Student: The target is a pyridoxamine 5'-phosphate oxidase N-terminal domain-containing protein from Actinomycetota, with this sequence: MTSAEVLRRVADAPIARLATVRDTGAPHIVPVVFAYAAAGVDESADPAIVTAVDHKPKRTHDLARLRAIAHEPRVSVLVDHYDEDWDRLWWIRVDGHARIVDGEAAETARDLLCDKYSQYDDARPEGPAVAVTALTWRWWSADDSLG

The starting minibinder is: SKEENEYRLEQIFPLRVDNEIVQEKIEADLQILKDSSSEKERKHARERLARLFRRKARYNKAIEAHAAAIQ

Predicted complex (target, then binder):
Amino acid sequence: MTSAEVLRRVADAPIARLATVRDTGAPHIVPVVFAYAAAGVDESADPAIVTAVDHKPKRTHDLARLRAIAHEPRVSVLVDHYDEDWDRLWWIRVDGHARIVDGEAAETARDLLCDKYSQYDDARPEGPAVAVTALTWRWWSADDSLG
Amino acid sequence: SKEENEYRLEQIFPLRVDNEIVQEKIEADLQILKDSSSEKERKHARERLARLFRRKARYNKAIEAHAAAIQ
Repeated sequence: MTSAEVLRRVADAPIARLATVRDTGAPHIVPVVFAYAAAGVDESADPAIVTAVDHKPKRTHDLARLRAIAHEPRVSVLVDHYDEDWDRLWWIRVDGHARIVDGEAAETARDLLCDKYSQYDDARPEGPAVAVTALTWRWWSADDSLG
Repeated sequence: SKEENEYRLEQIFPLRVDNEIVQEKIEADLQILKDSSSEKERKHARERLARLFRRKARYNKAIEAHAAAIQ
């Protein structure tokens, strides 16, 4: 069972690294803003990690990410913490299946992102929304704070 | 199956954790409504509060969905 501390660190983390597999088979990793959707984005209530493609003008990098997901839906989401005190290092990785969502699921994902990032207060994300489901959690902490 | 039941029970715990986080955000936004002289800040706080209350309502539905899947 995923601990409360793991869940809270993911909820609080300001950025994650999203790893995808390109249609060439090559790895692709980019920083993303994201939110943890404990109640999911649809009626199944299966939990999700959500992210959105920010801002319309930067389409080239965004299209590559969406193309990779369409080709290979298996993805990984990494959050981590570097500290000069290495006893305080940790990381959390969540593996899952990504899909592009629309309709109410996309609006739920956007709401969750707006809940987490006040930067969206006047600029609600309008790009395609991605939901990662079928989550498998792995973590490590140097001081065992994550268990 | 036993594995499916364990999965469903395991999903209820994260909902409880997330509910605590949502409550912290609600309290922060209520404090803004009390203290801020900026109508813009108060407007944003009211909008966030509306979303946060909808999010709590979705937790009840999610708990029901996982509970209904347990046999």

Where do they meet?

Tutor: The binder's first helix lies against the target's Met1, Ala4, Leu7, Arg8, Ala38 and Ala39. Its second faces the target's acidic Asp111, Asp115, Asp121 and Asp122, and reaches Ala39 and Ala45. All structures and binding effects here come from computation, not measurement. Each round mutates the best design so far and is compared with it.

Student: Is predicted binding gained or reduced with aspartate in place of the binder's Glu10?

Tutor: Reduced. Glu10 rests against the target's Met1, while aspartate makes no lasting contact. Being a carbon shorter may cost it that reach in this design, so Glu10 stays.

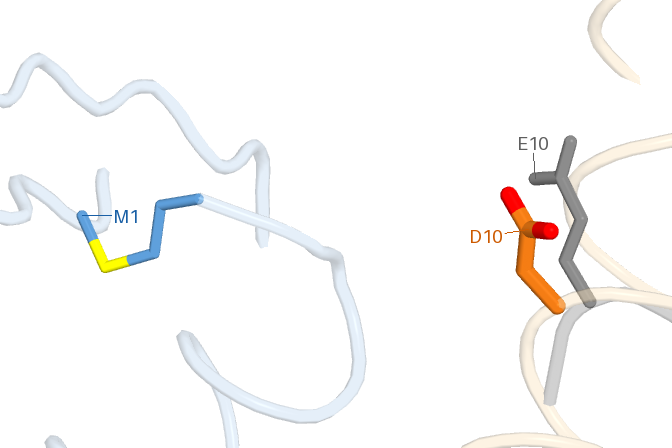
Aspartate in place of Glu10 near the target's Met1, with the old side chain gray, the new one orange and target residues blue. In every panel, a dashed line is a polar contact in that particular model; the text counts only contacts that most of the models share.

Student: Before I order glutamate in place of Tyr7, glutamine in place of Lys25 and arginine in place of Tyr59, are they predicted to hurt binding?

Tutor: Yes, badly, and they are dropped. Tyr7 grazes the target's Asp46 and Pro47, Lys25 grazes its Asp115 and Lys116, and Tyr59 lies against its Ala39. The variant has no reliable placement. Glutamate near Asp46 might be repelled, but no single mutation can be blamed.

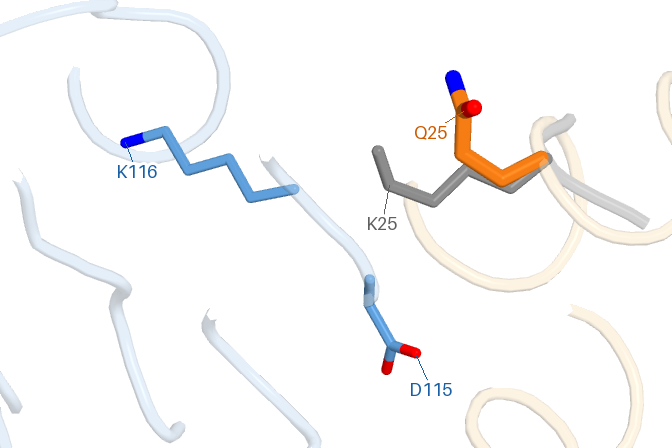
Glutamine in place of Lys25, overlaid on the earlier pose, near the target's Asp115 and Lys116.

Student: Is predicted binding lost with threonine in place of Val17?

Tutor: Yes, it falls sharply, so valine stays. Val17 nestles against the target's Ala4 and Leu7, whereas the threonine variant finds no convincing pose. The shapes are similar, which suggests that this nonpolar patch tolerates a hydroxyl poorly.

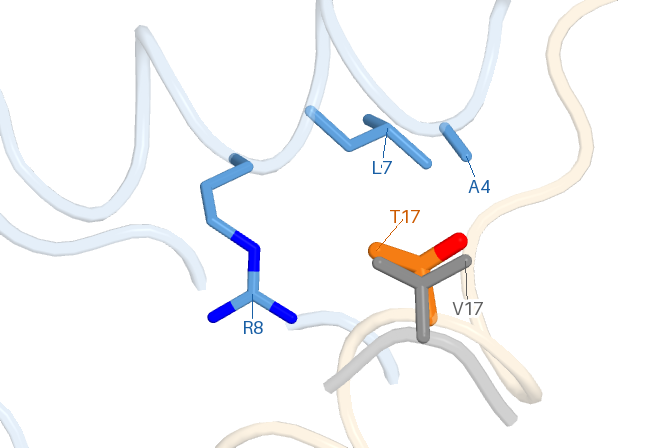
Threonine in place of Val17 beside the target's Ala4, Leu7 and Arg8.

Student: Does alanine in place of Glu64 raise or lower predicted binding?

Tutor: It raises it, and Ala64 is carried forward. Neither residue holds a contact with the target. Elsewhere, the binder's Asp18 gains a hydrogen bond to the backbone of the target's Ala38, while its Gln11, Pro14 and Arg51 lose some contact. That doesn't explain the gain, though alanine may favor the helix.

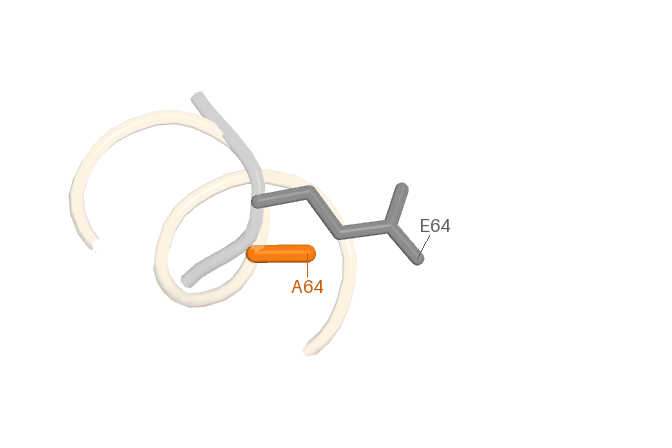
Alanine in place of Glu64, with the old binder overlaid on the new pose and no target residue close enough to draw.

Student: Before I order lysine in place of Arg51, is it expected to hurt binding?

Tutor: Yes, severely, so Arg51 remains. It lies against the target's Asp111 and forms a salt bridge with Asp115. With lysine, the placement becomes uncertain. Charge alone seems insufficient; arginine's reach and broad hydrogen-bonding tip probably matter.

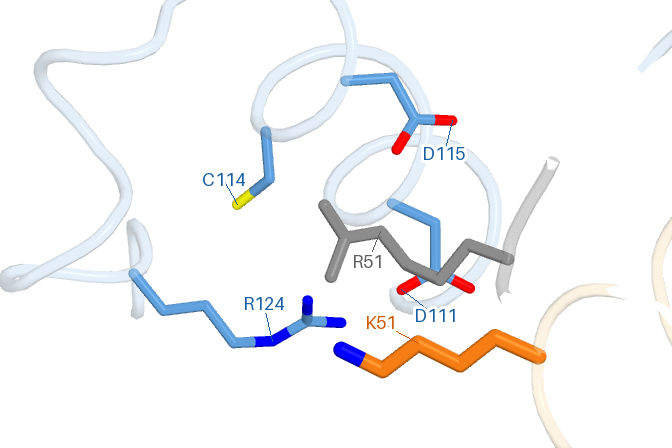
Lysine in place of Arg51 near the target's Asp111, Cys114, Asp115 and Arg124.

Student: Is modelled binding lost with glutamine in place of Leu15, asparagine in place of Arg51 and tyrosine in place of Arg54?

Tutor: Yes, it declines steeply, and none is kept. Leu15 covers the target's Ala38 and Ala39, Arg51 pairs with its Asp115, and Arg54 brushes its Asp111. No dependable pose remains. Losing Arg51 could be enough, given the lysine result, but the other mutations may contribute.

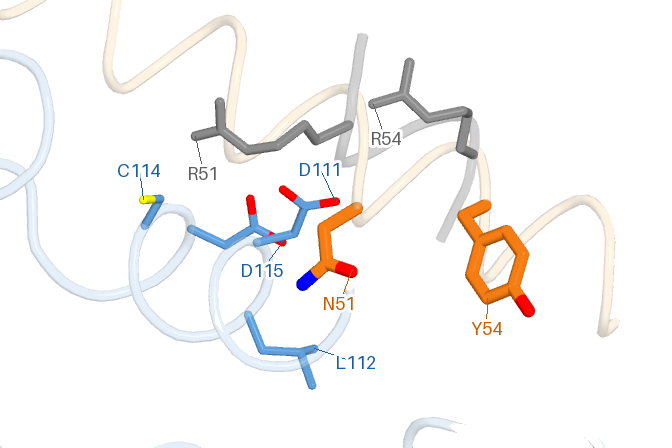
Asparagine in place of Arg51 and tyrosine in place of Arg54, overlaid on the earlier pose, near the target's Asp111, Leu112, Cys114 and Asp115.

Student: Is predicted binding gained or reduced with phenylalanine in place of Arg58?

Tutor: Greatly reduced, so Arg58 stays. Both residues touch the target's Ala39, but only arginine hydrogen-bonds to its backbone. Losing that bond, or placing a nonpolar ring by this loop, may account for the drop.

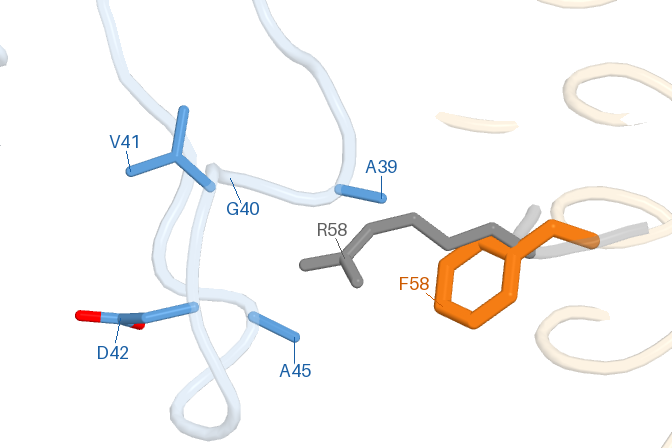
Phenylalanine in place of Arg58 near the target's Ala39, Gly40, Val41, Asp42 and Ala45.

Student: Before I order proline in place of Glu10, arginine in place of Glu20 and tyrosine in place of Ile21, do they hurt predicted binding?

Tutor: Yes, heavily, and the set is discarded. Glu10 meets the target's Met1, Ile21 leans on its Arg8, and Glu20 skims that arginine. The variant cannot be placed with confidence. Proline could disrupt the helix and tyrosine could crowd the interface, but their effects aren't separated.

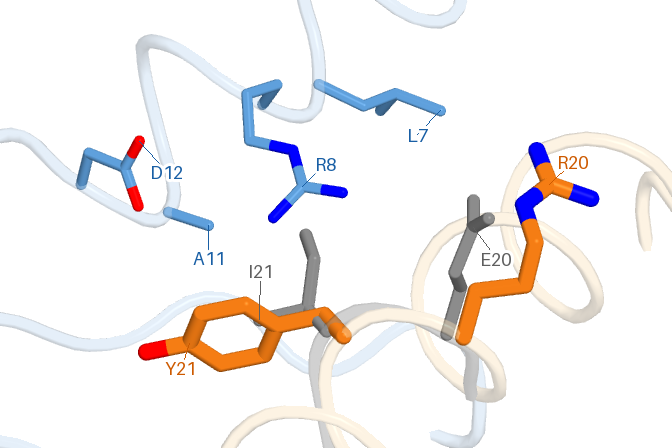
Tyrosine in place of Ile21 and arginine in place of Glu20, overlaid on the earlier pose, near the target's Leu7, Arg8, Ala11 and Asp12.

Student: Is predicted binding lost with methionine in place of Pro14?

Tutor: No, it's gained, and Met14 joins the best design so far. Proline only grazes the target's Leu7, Tyr36 and Ala38. Methionine settles against Leu7, although the binder's Phe13 loses touch with the target's Ser3. Better nonpolar packing and a more regular helix are both plausible reasons.

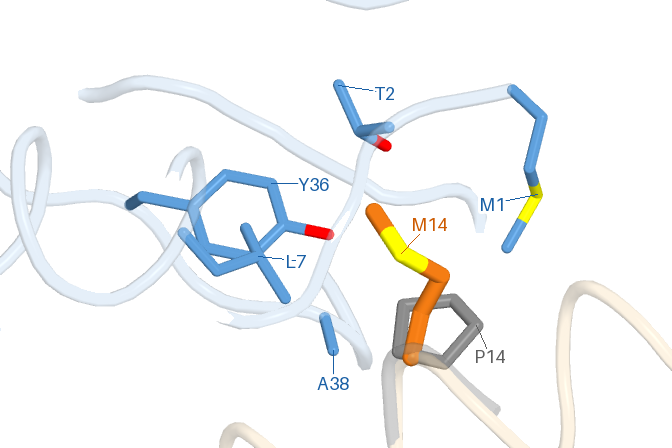
Methionine in place of Pro14 near the target's Met1, Thr2, Leu7, Tyr36 and Ala38.

Student: In this design, is predicted binding gained or reduced with aspartate in place of Glu10?

Tutor: Neither; it's about unchanged, and Glu10 stays. This time aspartate keeps the contact with the target's Met1. The cost of shortening this side chain apparently depends on the surrounding design.

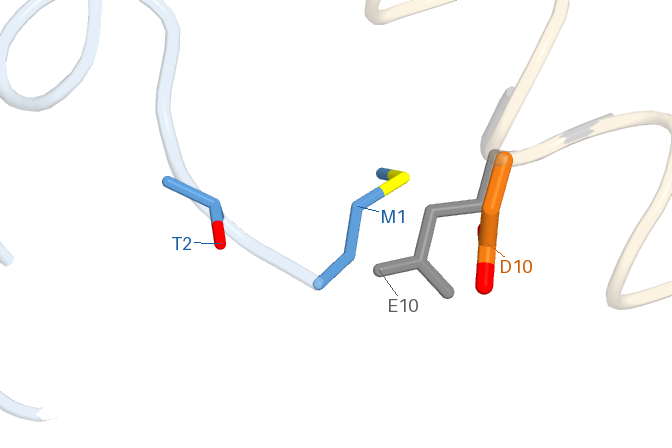
Aspartate in place of Glu10 near the target's Met1 and Thr2.

Student: Before I order histidine in place of the binder's Arg8, threonine in place of Gln11 and asparagine in place of Tyr59, are they expected to hurt binding?

Tutor: No, they actually help, and all are carried forward. Neither residue at binder position 8 has a persistent contact here. Thr11 sits against the target's Pro47, which glutamine only brushed, while Asn59 merely skims Ala38 and Ala39, loosening tyrosine's hold on Ala39.

Elsewhere, the binder's Tyr7 gains a hydrogen bond to the target's Asp46, Glu20 pairs with the target's Arg8, and Phe13 regains the target's Ser3. The binder's Asp18 and Leu52 lose contacts. The interface seems to resettle, and the credit belongs to the set.

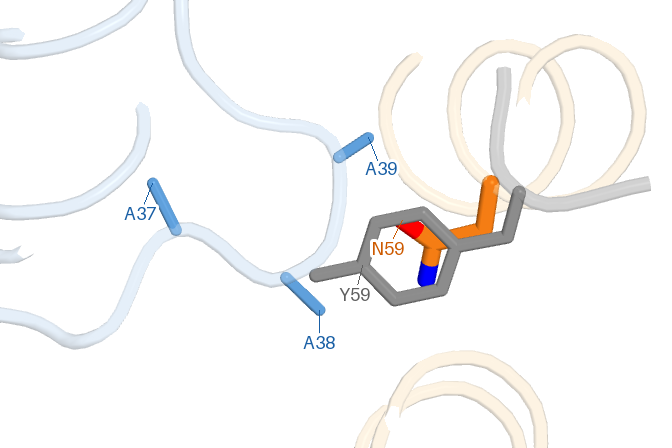
Asparagine in place of Tyr59 near the target's Ala37, Ala38 and Ala39.

Student: Is modelled binding lost with serine in place of Met14, asparagine in place of Leu15 and glutamine in place of Glu24?

Tutor: No, it's roughly preserved, though the set isn't adopted. Met14 by now lies against the target's Leu7, Tyr36 and Trp137; serine instead hydrogen-bonds to Tyr36. Asn15 keeps leucine's contact with the target's Ala38 and Ala39 and bonds to their backbone. Gln24 gives up the salt bridge to the target's Arg8. The new hydrogen bonds may offset the losses.

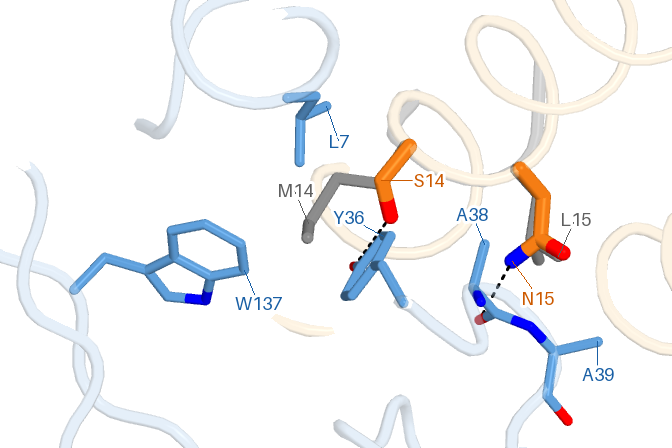
Serine in place of Met14 and asparagine in place of Leu15 near the target's Leu7, Tyr36, Ala38, Ala39 and Trp137.

Student: Is predicted binding gained or reduced with lysine in place of Arg55?

Tutor: Reduced, so Arg55 remains. Lysine still lies against the target's Leu112 but loses the salt bridge to Asp115. As at position 51, arginine's geometry seems to suit that aspartate better.

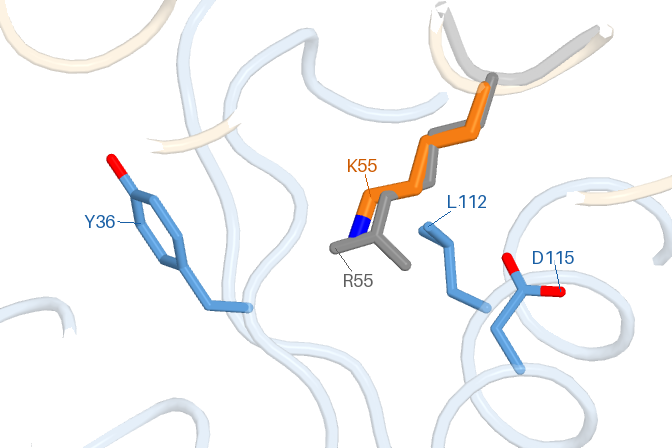
Lysine in place of Arg55 near the target's Tyr36, Leu112 and Asp115.

Student: Before I order tyrosine in place of Asn59, does it hurt predicted binding?

Tutor: Yes, binding is expected to suffer, so Asn59 stays. Tyrosine presses on the target's Ala38 and Ala39, which asparagine only skims, and the binder's Leu52 regains the target's Asp115. But the binder's Glu20 and Arg54 lose their salt bridges, and its His66 slips off the target's Ala45. The ring may shift the binder, and this reversal suggests Asn59 contributed to the earlier gain.

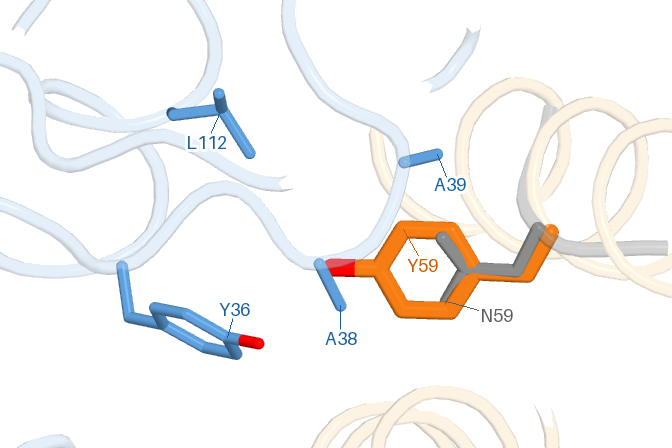
Tyrosine in place of Asn59 near the target's Tyr36, Ala38, Ala39 and Leu112.

Student: Is predicted binding lost with arginine in place of Glu20?

Tutor: No, it's essentially preserved, and Glu20 is retained. The salt bridge to the target's Arg8 disappears, arginine just grazes the target's Ala4, and the binder's Leu52 picks up the target's Asp115. That bridge looks dispensable, perhaps because the binder's Glu24 also pairs with Arg8.

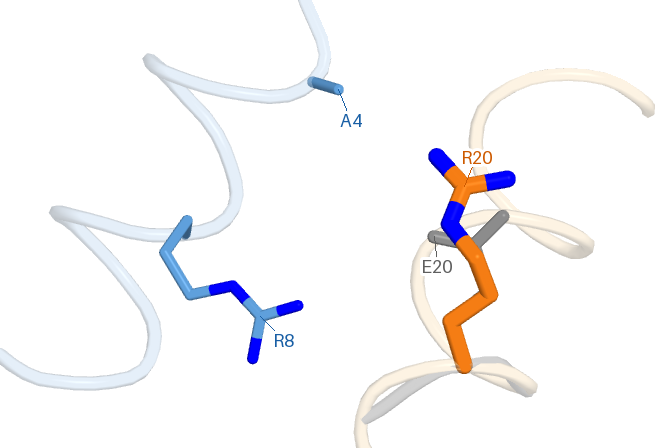
Arginine in place of Glu20 near the target's Ala4 and Arg8.

Student: Is predicted binding gained or reduced with tryptophan in place of Ile21?

Tutor: Reduced, so Ile21 stays. Isoleucine leans on the target's Arg8; tryptophan instead reaches Ala11, Asp115 and Lys116 and hydrogen-bonds to Asp12. The binder's Leu52 and Arg55 also gain contacts, while His66 loses packing against the target's Ala45. Bulk may disturb the fit, though the contacts don't clearly explain the decline.

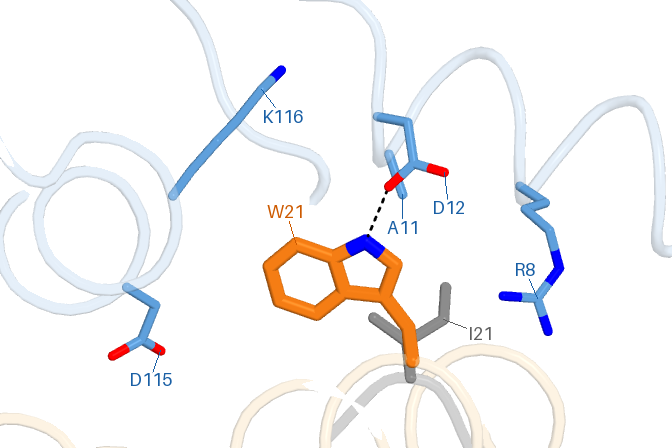
Tryptophan in place of Ile21 near the target's Arg8, Ala11, Asp12, Asp115 and Lys116.

Student: Which design is best overall?

Tutor: The one carrying His8, Thr11, Met14, Asn59 and Ala64. It is predicted to bind far better than the start, with a confidently modelled interface: SKEENEYHLETIFMLRVDNEIVQEKIEADLQILKDSSSEKERKHARERLARLFRRKARNNKAIAAHAAAIQ

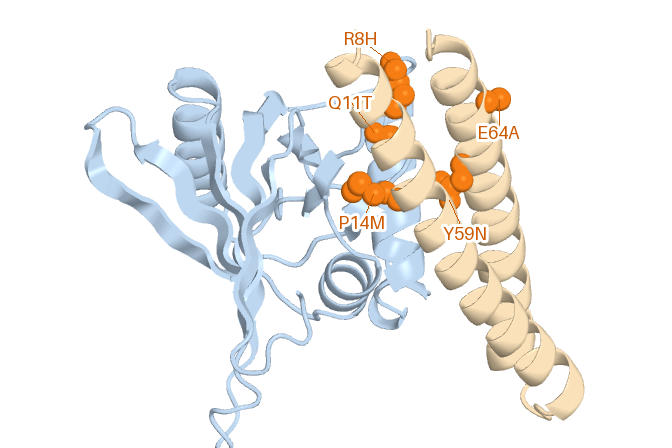
The whole final complex, with the target pale blue, the binder pale orange and side chains that differ from the start as orange spheres.

Student: So what does this target want from a binder?

Tutor: The predictions favor nonpolar Val17 against the target's Ala4 and Leu7, and arginines at binder positions 51 and 55 facing its Asp115. They also favor Arg58, although its final contact is with the target's Thr108. Methionine beats proline at binder position 14, compact Ile21 suits the target's Arg8, and small Asn59 and Ala64 are preferred. Binder position 20 tolerates a charge reversal, and positions 14 and 15 can turn polar together where hydrogen bonds appear to compensate.

They argue against threonine at binder position 17, lysine at 51 or 55, and phenylalanine at 58, tryptophan at 21 or tyrosine at 59, even when a larger ring touches more of the target.